# A minibinder on the helical face of an HI0074 protein

The surface in question was a largely helical face of an HI0074-family nucleotidyltransferase substrate binding protein from Methanococcus maripaludis, where aromatic and aliphatic side chains lay among lysines and acids. A 93-residue minibinder covered it with its third and fourth helices and the loop between them. All the structures and binding effects here were computed, not measured.

The target sequence: MDNKLEKKLENFKNALDWLDEGLKLDSSNSIIIDGVIHRFEICYEFAFKTIKYFLNYQDIGEVKSPRIAFEKAFAYGIIENLNDWIDMLNDKNKILNQFDEKLTKKTYNKIKSSHFKNLKNLYDIILKKE

The starting binder: MSERLFFRRLRRREGIDEEEEEEALARIEDESLRRFFLSIRDQMELVEEELEDDDDDEDNEELVILAERYLVRIKSKLSEDERETFEVFVPPD

Predicted starting complex, target first:
């Protein structure tokens, strides 16, 4: 395994474990919800950086935006559901623009039901291909 | 490098007394809140490690922005007592 890819996967795994821990906490306290959303944002960025590096390392091409990265990652086969990743991108962008409590709770539910699973699956697939 | 809040906190954290952090955490009875303050430390470690391992990625700036926004957002939701603990982990300017 490439040393830099190995370090990226290690850092991504640590962020995923951090998010998983947050998802197990009692969500009745809004501070926990805010924490999970933040952990998701960090995981999202690590996922994007890992995809960028991997695609370049495989000579698939340099990507500059999350959307293009996810499209190429889907075409290459390291993500299995492009629509889920586009939903993730949309949720990430909505969070950046608002601190609305209703949006925050809705996003938390999407992280728990869908986004964490997709992020973890990316890690597992890249680790297997390496 | 820009002197964003996160980088000032990262440098100050290297000088922070871990015993002082543990004493502040011991005053917090709410387990969820205690875990939140520990998560501030976890965030800094996760982001710092990635910045060191991949020091020339343009997208590192987004990680720093996210970390800084989290600190600001959470501070606004804290009670006076919780803010005192927050300032042990994230000293004011």
């Amino acid at each position: 395994m490439d040393n830099k890819l190995e370090k990226k996967l290690e850092n991504f795994k640590n962020a995923l474990d951090w998010l998983d821990e947050g998802l197990k906490l009692d969500s009745s306290n809004s501070i926990i919800i805010d924490g999970v959303i933040h952990r998701f944002e960090i995981c999202y960025e690590f996922a994007f950086k890992t995809i960028k590096y991997f695609l370049n390392y495989q000579d698939i091409g340099e990507v500059k935006s999350p959307r293009i990265a996810f499209e190429k990652a889907f075409a290459y086969g390291i993500i299995e559901n492009l629509n889920d990743w586009i939903d993730m991108l949309n949720d990430k962008n909505k969070i950046l623009n608002q601190f609305d409590e209703k949006l925050t709770k809705k996003t938390y539910n999407k992280i728990k039901s869908s986004h964490f699973k997709n992020l973890k699956n990316l890690y597992d697939i890249i680790l297997k291909k390496e | 490098m820009s002197e964003r809040l996160f980088f000032r906190r990262l440098r100050r954290r290297e000088g922070i007394d871990e015993e002082e952090e543990e004493e502040a955490l011991a005053r917090i009875e709410d387990e969820s809140l205690r875990r939140f303050f520990l998560s501030i430390r976890d965030q800094m470690e996760l982001v710092e490690e990635e910045l060191e391992d991949d020091d020339d990625d343009e997208d590192n700036e987004e990680l720093v922005i996210l970390a800084e926004r989290y600190l600001v957002r959470i501070k606004s939701k804290l009670s006076e007592d919780e803010r005192e603990t927050f300032e042990v982990f994230v000293p004011p300017d």

Every replacement was in the binder, and each mutant was built on and compared with the best design so far, the reference.

## The two contact helices

We began with Phe36Leu/Ala67Met. Phe36, in helix 3, lay against the target's Ile31, while Ala67, in helix 4, only grazed the target's His38. According to the prediction, the pair made the binder better at holding the target, and it became the reference. Leu36 still met Ile31, and Met67 still only brushed His38, so these contacts did not explain the gain or tell us which replacement mattered.

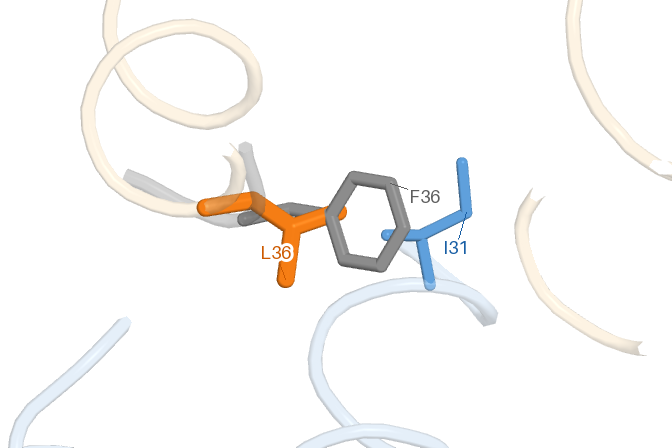
Phe36Leu beside the target's Ile31, with the old side chain gray, the new one orange and target residues blue. In every panel, a dashed line is a polar contact in that particular model; the discussion ignores those that don't recur across predictions.

Tyr70Thr replaced a helix 4 ring that rested on the target's Gly35 and His38. This form was predicted to perform far worse than the reference. Threonine hydrogen-bonded to His38 but no longer reached Gly35. A glycine leaves a hollow on a helix, which the large ring probably covered better.

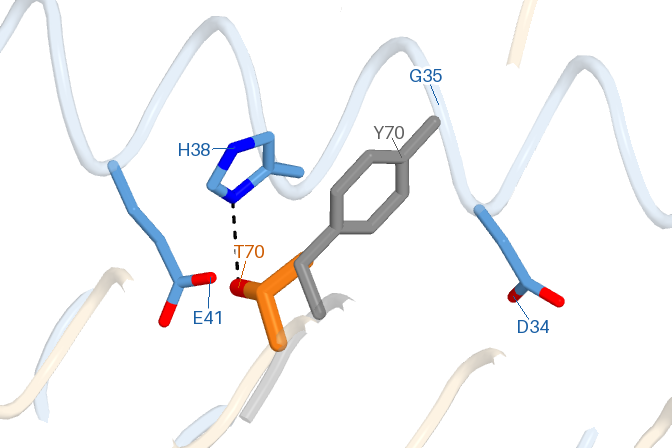
Tyr70Thr with the target's Asp34, Gly35, His38 and Glu41.

Next came Glu50Asp/Glu58Gln. Glu50, in helix 3, formed salt bridges with the target's Lys8 and Lys49, hydrogen-bonded to its Asn11 and lay against its Phe46 and Lys49. Glu58, in helix 4, hardly reached the target's Lys64. With both replacements in place, modelled binding was weaker. Asp50 kept the polar contacts but lost the packing against Lys49, and Gln58 found no lasting partner. Reach may have mattered alongside charge at position 50, though either replacement could have been responsible.

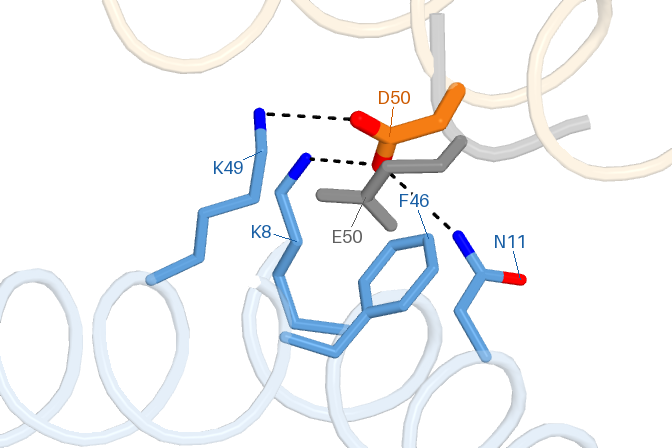
Glu50Asp among the target's Lys8, Asn11, Phe46 and Lys49.

Lys77Asn removed a helix 4 lysine that touched the target's Ser30 and Ile31 and paired with its Asp34. By the prediction, this variant probably bound about as strongly, and the reference stayed. Asn77 held none of those contacts, suggesting that they had been worth little, as exposed polar contacts often are.

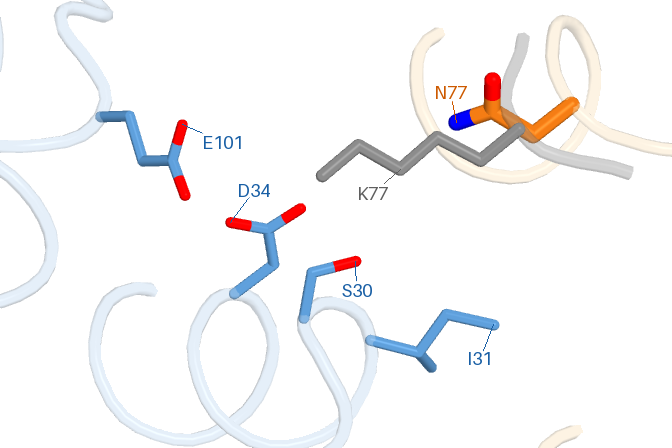
Lys77Asn near the target's Ser30, Ile31 and Asp34.

Arg35Tyr changed a helix 3 arginine that, in the reference, only skimmed the target's Glu21 and Leu25. The variant showed better predicted binding and became the reference, carrying Leu36 and Met67 with it. Tyr35 lay against Glu21 and hydrogen-bonded to it. A rigid ring may have offered a steadier surface than the flexible arginine.

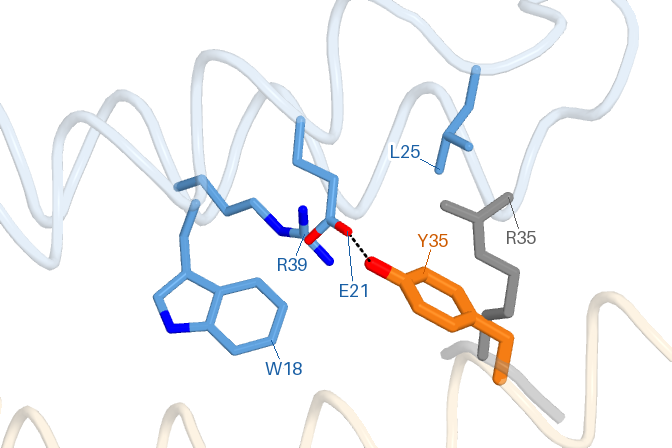
Arg35Tyr with the target's Trp18, Glu21, Leu25 and Arg39.

## The loop and its flanking helices

Asp56Ser replaced a loop aspartate paired with the target's Lys4. The computed result was a loss for binding. Serine made no stable contact, presumably being too short and lacking the charge to hold that lysine.

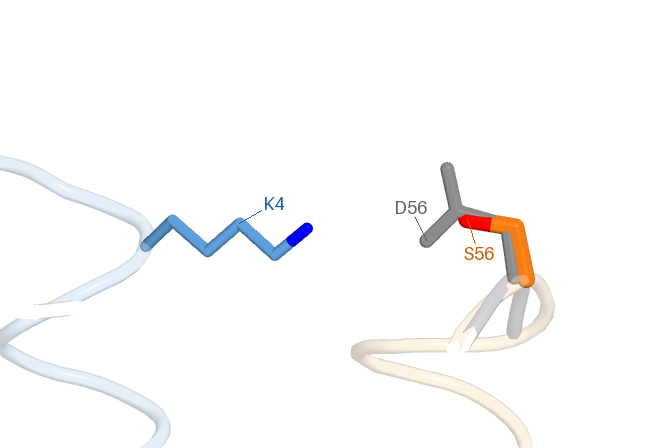
Asp56Ser and the target's Lys4.

In Leu46Tyr/Glu58Arg, the old helix 3 leucine sat among the target's Asn11, Asn14, Ala15 and Phe46, and Glu58 was at the fringe of its Lys64. The prediction had this pair making the binder far worse at holding the target. Tyr46 touched the target's Asn14 and Trp18 instead, and Arg58 had no steady partner. The ring may not have fitted the leucine's niche, but reversing a charge near a lysine could also have hurt.

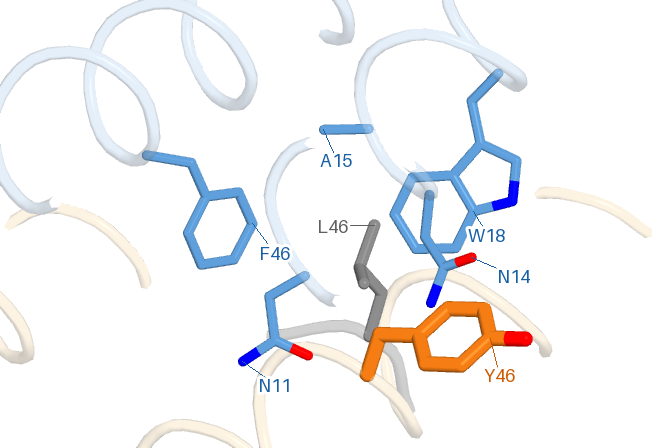
Leu46Tyr with the target's Asn11, Asn14, Ala15, Trp18 and Phe46.

Asp53Asn/Arg73Lys altered both helices. Asp53 leaned on the target's Lys7 and hydrogen-bonded to its Asn11, while Arg73 paired with its Asp34 and touched its Phe99. Against the target, this form was modelled on a par with the reference and was not kept. Asn53 traded the Asn11 bond for one to the backbone of the target's Lys4, and Lys73 kept the salt bridge but left Phe99. Either both changes were mild or their effects cancelled.

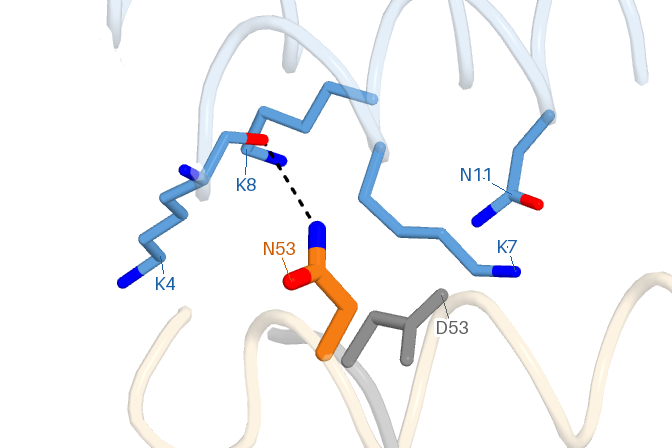
Asp53Asn with the target's Lys4, Lys7, Lys8 and Asn11.

Then came Gln43Leu/Glu62Arg. Gln43, in helix 3, rested on the target's Trp18 and Arg39. Glu62, in helix 4, paired with the target's Lys92 but sat close to the like charge of its Glu45. With these in place, predicted binding was weaker. Leu43 kept both neighbours, while Arg62 paired with Glu45, lost Lys92 and approached the target's Lys52. One repulsion had apparently been exchanged for another, although the pair could not assign blame.

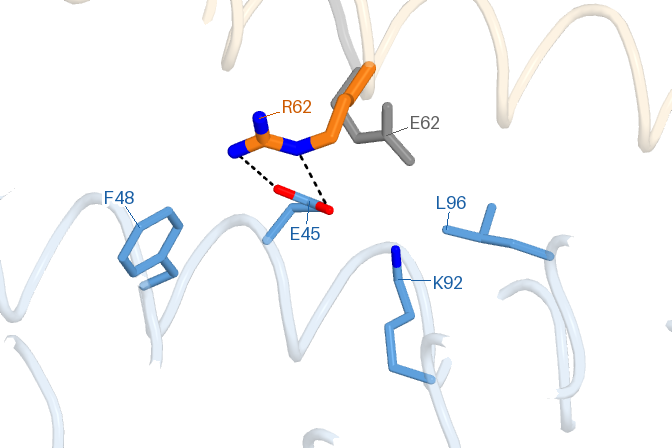
Glu62Arg with the target's Glu45, Phe48, Lys92 and Leu96.

Glu58Asp/Tyr70Ile shortened the acid near the target's Lys64 and removed the ring covering its Gly35 and His38. This variant, the model suggested, probably bound less strongly. Asp58 just brushed the target's Lys52, and Ile70 met its His38 and Ile42. Like threonine, isoleucine left Gly35 uncovered, a plausible cost even with position 58 also changed.

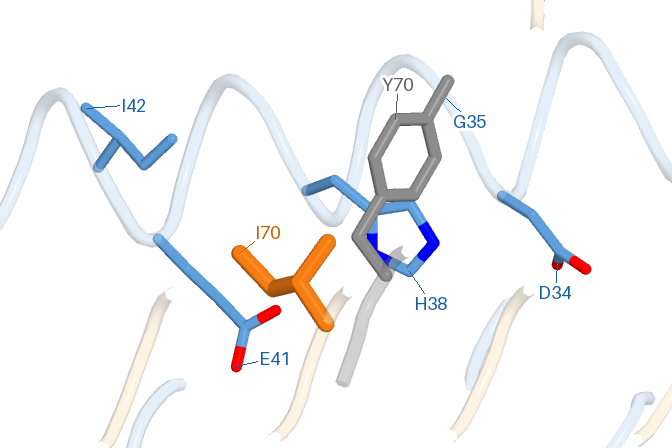
Tyr70Ile with the target's Gly35, His38 and Ile42.

Asp56Glu/Asp57Leu changed two loop acids, the first paired with the target's Lys4 and the second with its Lys49 and Lys52. The variant showed far poorer computed binding. Neither new residue held on to the target, and the binder's Asp54 also stopped packing on Lys4. Leucine could not form salt bridges, and glutamate did not preserve its own, so both charge and placement probably counted.

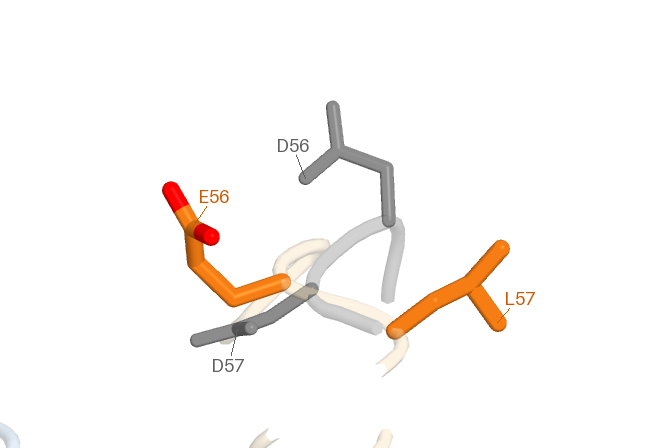
Asp56Glu/Asp57Leu, with the old binder laid onto the new pose and no target residue near enough to be drawn.

## Side chains along helices 3 and 4

Tyr35Arg/Leu66Ile removed the ring on the target's Glu21 and altered a helix 4 leucine lying against its Glu41, Ile42, Glu45 and Lys92. This was a predicted loss for binding. Arg35 formed a salt bridge with Glu21, and Ile66 kept all its neighbours but Lys92. The earlier preference for tyrosine could account for the result, leaving the effect of isoleucine uncertain.

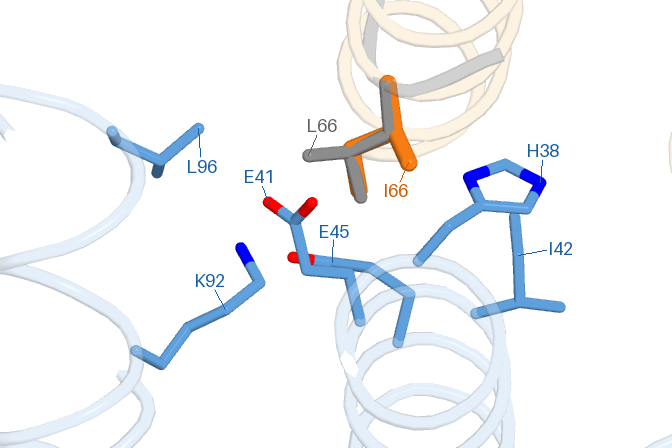
Leu66Ile with the target's Glu41, Ile42, Glu45 and Lys92.

Asp42Ala/Glu50Arg replaced two helix 3 acids, one against the target's Trp18, the other bridging its Lys8 and Lys49. According to the prediction, this made the binder far worse at holding the target. Ala42 still touched Trp18, but Arg50 lost the glutamate's bonds and put a positive charge beside both lysines. That repulsion was the likelier cause, though it was not isolated.

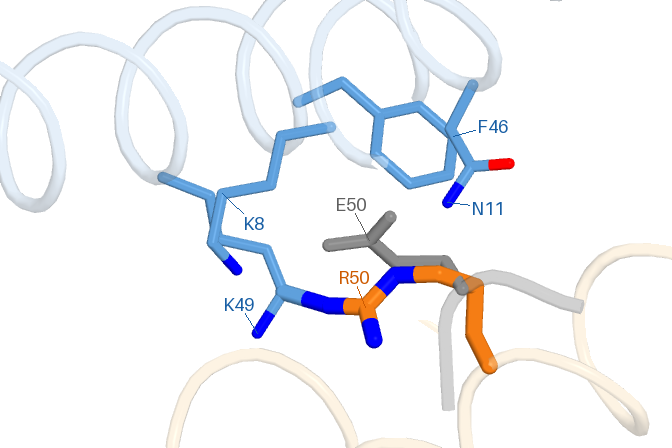
Glu50Arg among the target's Lys8, Asn11, Phe46 and Lys49.

Gln43Leu, on its own, replaced the glutamine against the target's Trp18 and Arg39. This form performed worse than the reference in the model. Leucine touched the same two residues, so the contacts gave no clear reason. A polar amide may simply have suited the arginine's surroundings better.

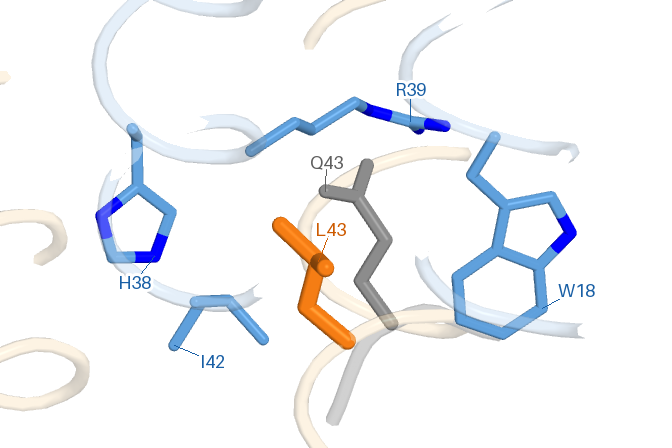
Gln43Leu with the target's Trp18, His38, Arg39 and Ile42.

Glu62Arg, also alone, reversed the charge between the target's Glu45 and Lys92. With it in place, binding was predicted to be weaker. Again arginine paired with Glu45, gave up Lys92 and came near the target's Lys52. The nearby lysines seemed to outweigh the single acid.

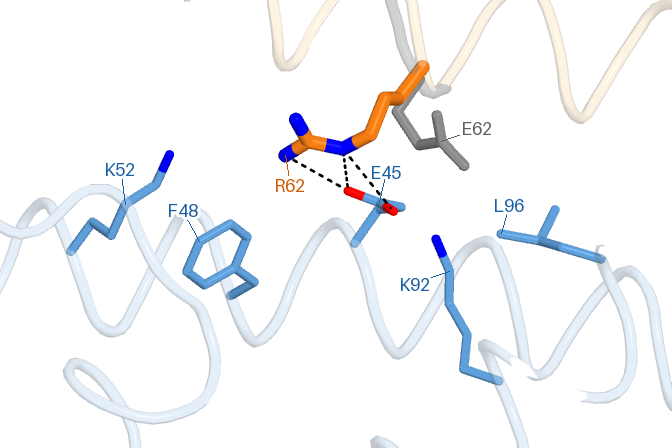
Glu62Arg with the target's Glu45, Lys52 and Lys92.

Glu50Met/Glu58Gln neutralized the acid between the target's Lys8 and Lys49 and the one near its Lys64. On the model's evidence, this variant probably bound far less strongly. Met50 lay against the target's Asn11, Phe46 and Lys49 without salt bridges, and Gln58 again had no steady partner. Gln58 had accompanied a milder loss with Asp50, albeit on an earlier reference, which pointed to the charge at position 50.

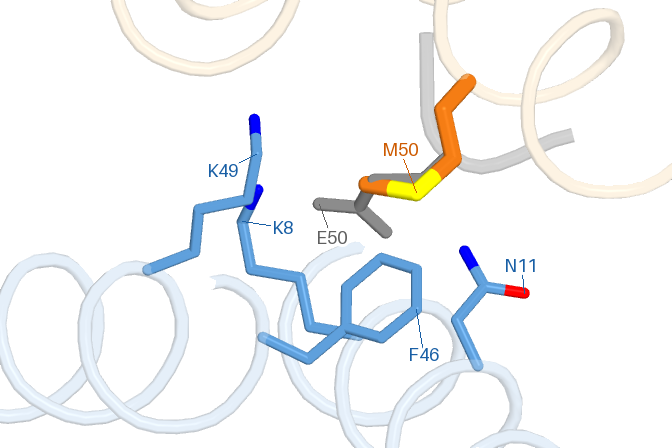
Glu50Met among the target's Lys8, Asn11, Phe46 and Lys49.

Asp53Asn, by itself, neutralized the acid touching the target's Lys7 and Asn11. The variant showed poorer predicted binding. Asparagine again swapped the Asn11 bond for the backbone of the target's Lys4. Losing a negative charge among lysines probably cost something, which Lys73 may have offset in the earlier pair.

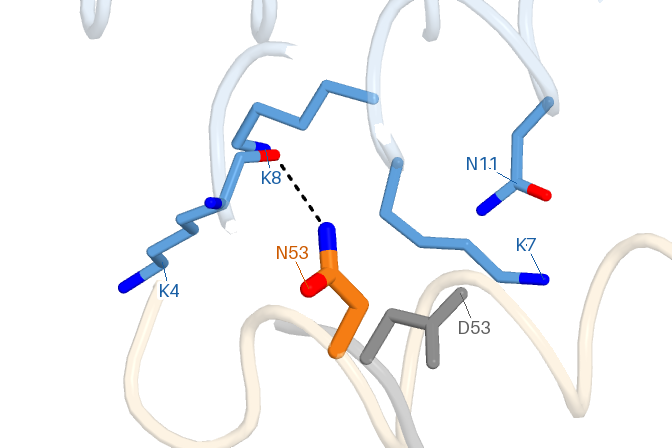
Asp53Asn with the target's Lys4, Lys7, Lys8 and Asn11.

## The interface as a whole

The best design carried Arg35Tyr/Phe36Leu/Ala67Met. It was predicted to bind better than the start, and its interface was modelled with confidence.

Its sequence was: MSERLFFRRLRRREGIDEEEEEEALARIEDESLRYLFLSIRDQMELVEEELEDDDDDEDNEELVILMERYLVRIKSKLSEDERETFEVFVPPD

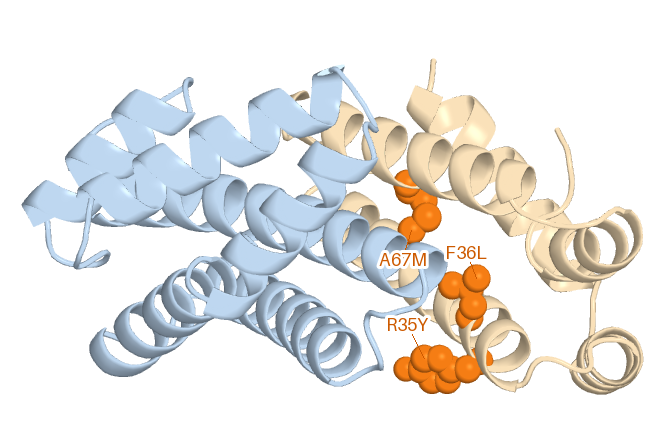
The whole final complex, with the target pale blue, the binder pale orange and the side chains that differ from the start as orange spheres.

So what did this target want? The predictions favored acids facing its lysines: glutamate at binder positions 50 and 62, and aspartate at 53, 56 and 57. They favored tyrosine at 70, over the target's Gly35 and His38, tyrosine at 35, against its Glu21, and glutamine at 43. Leucine at 46 and the Leu36/Met67 pair were also preferred, on evidence from double mutants only, while Lys77 appeared dispensable. They argued against neutralizing those acids, bringing arginine near the target's lysines, or shrinking the ring at position 70.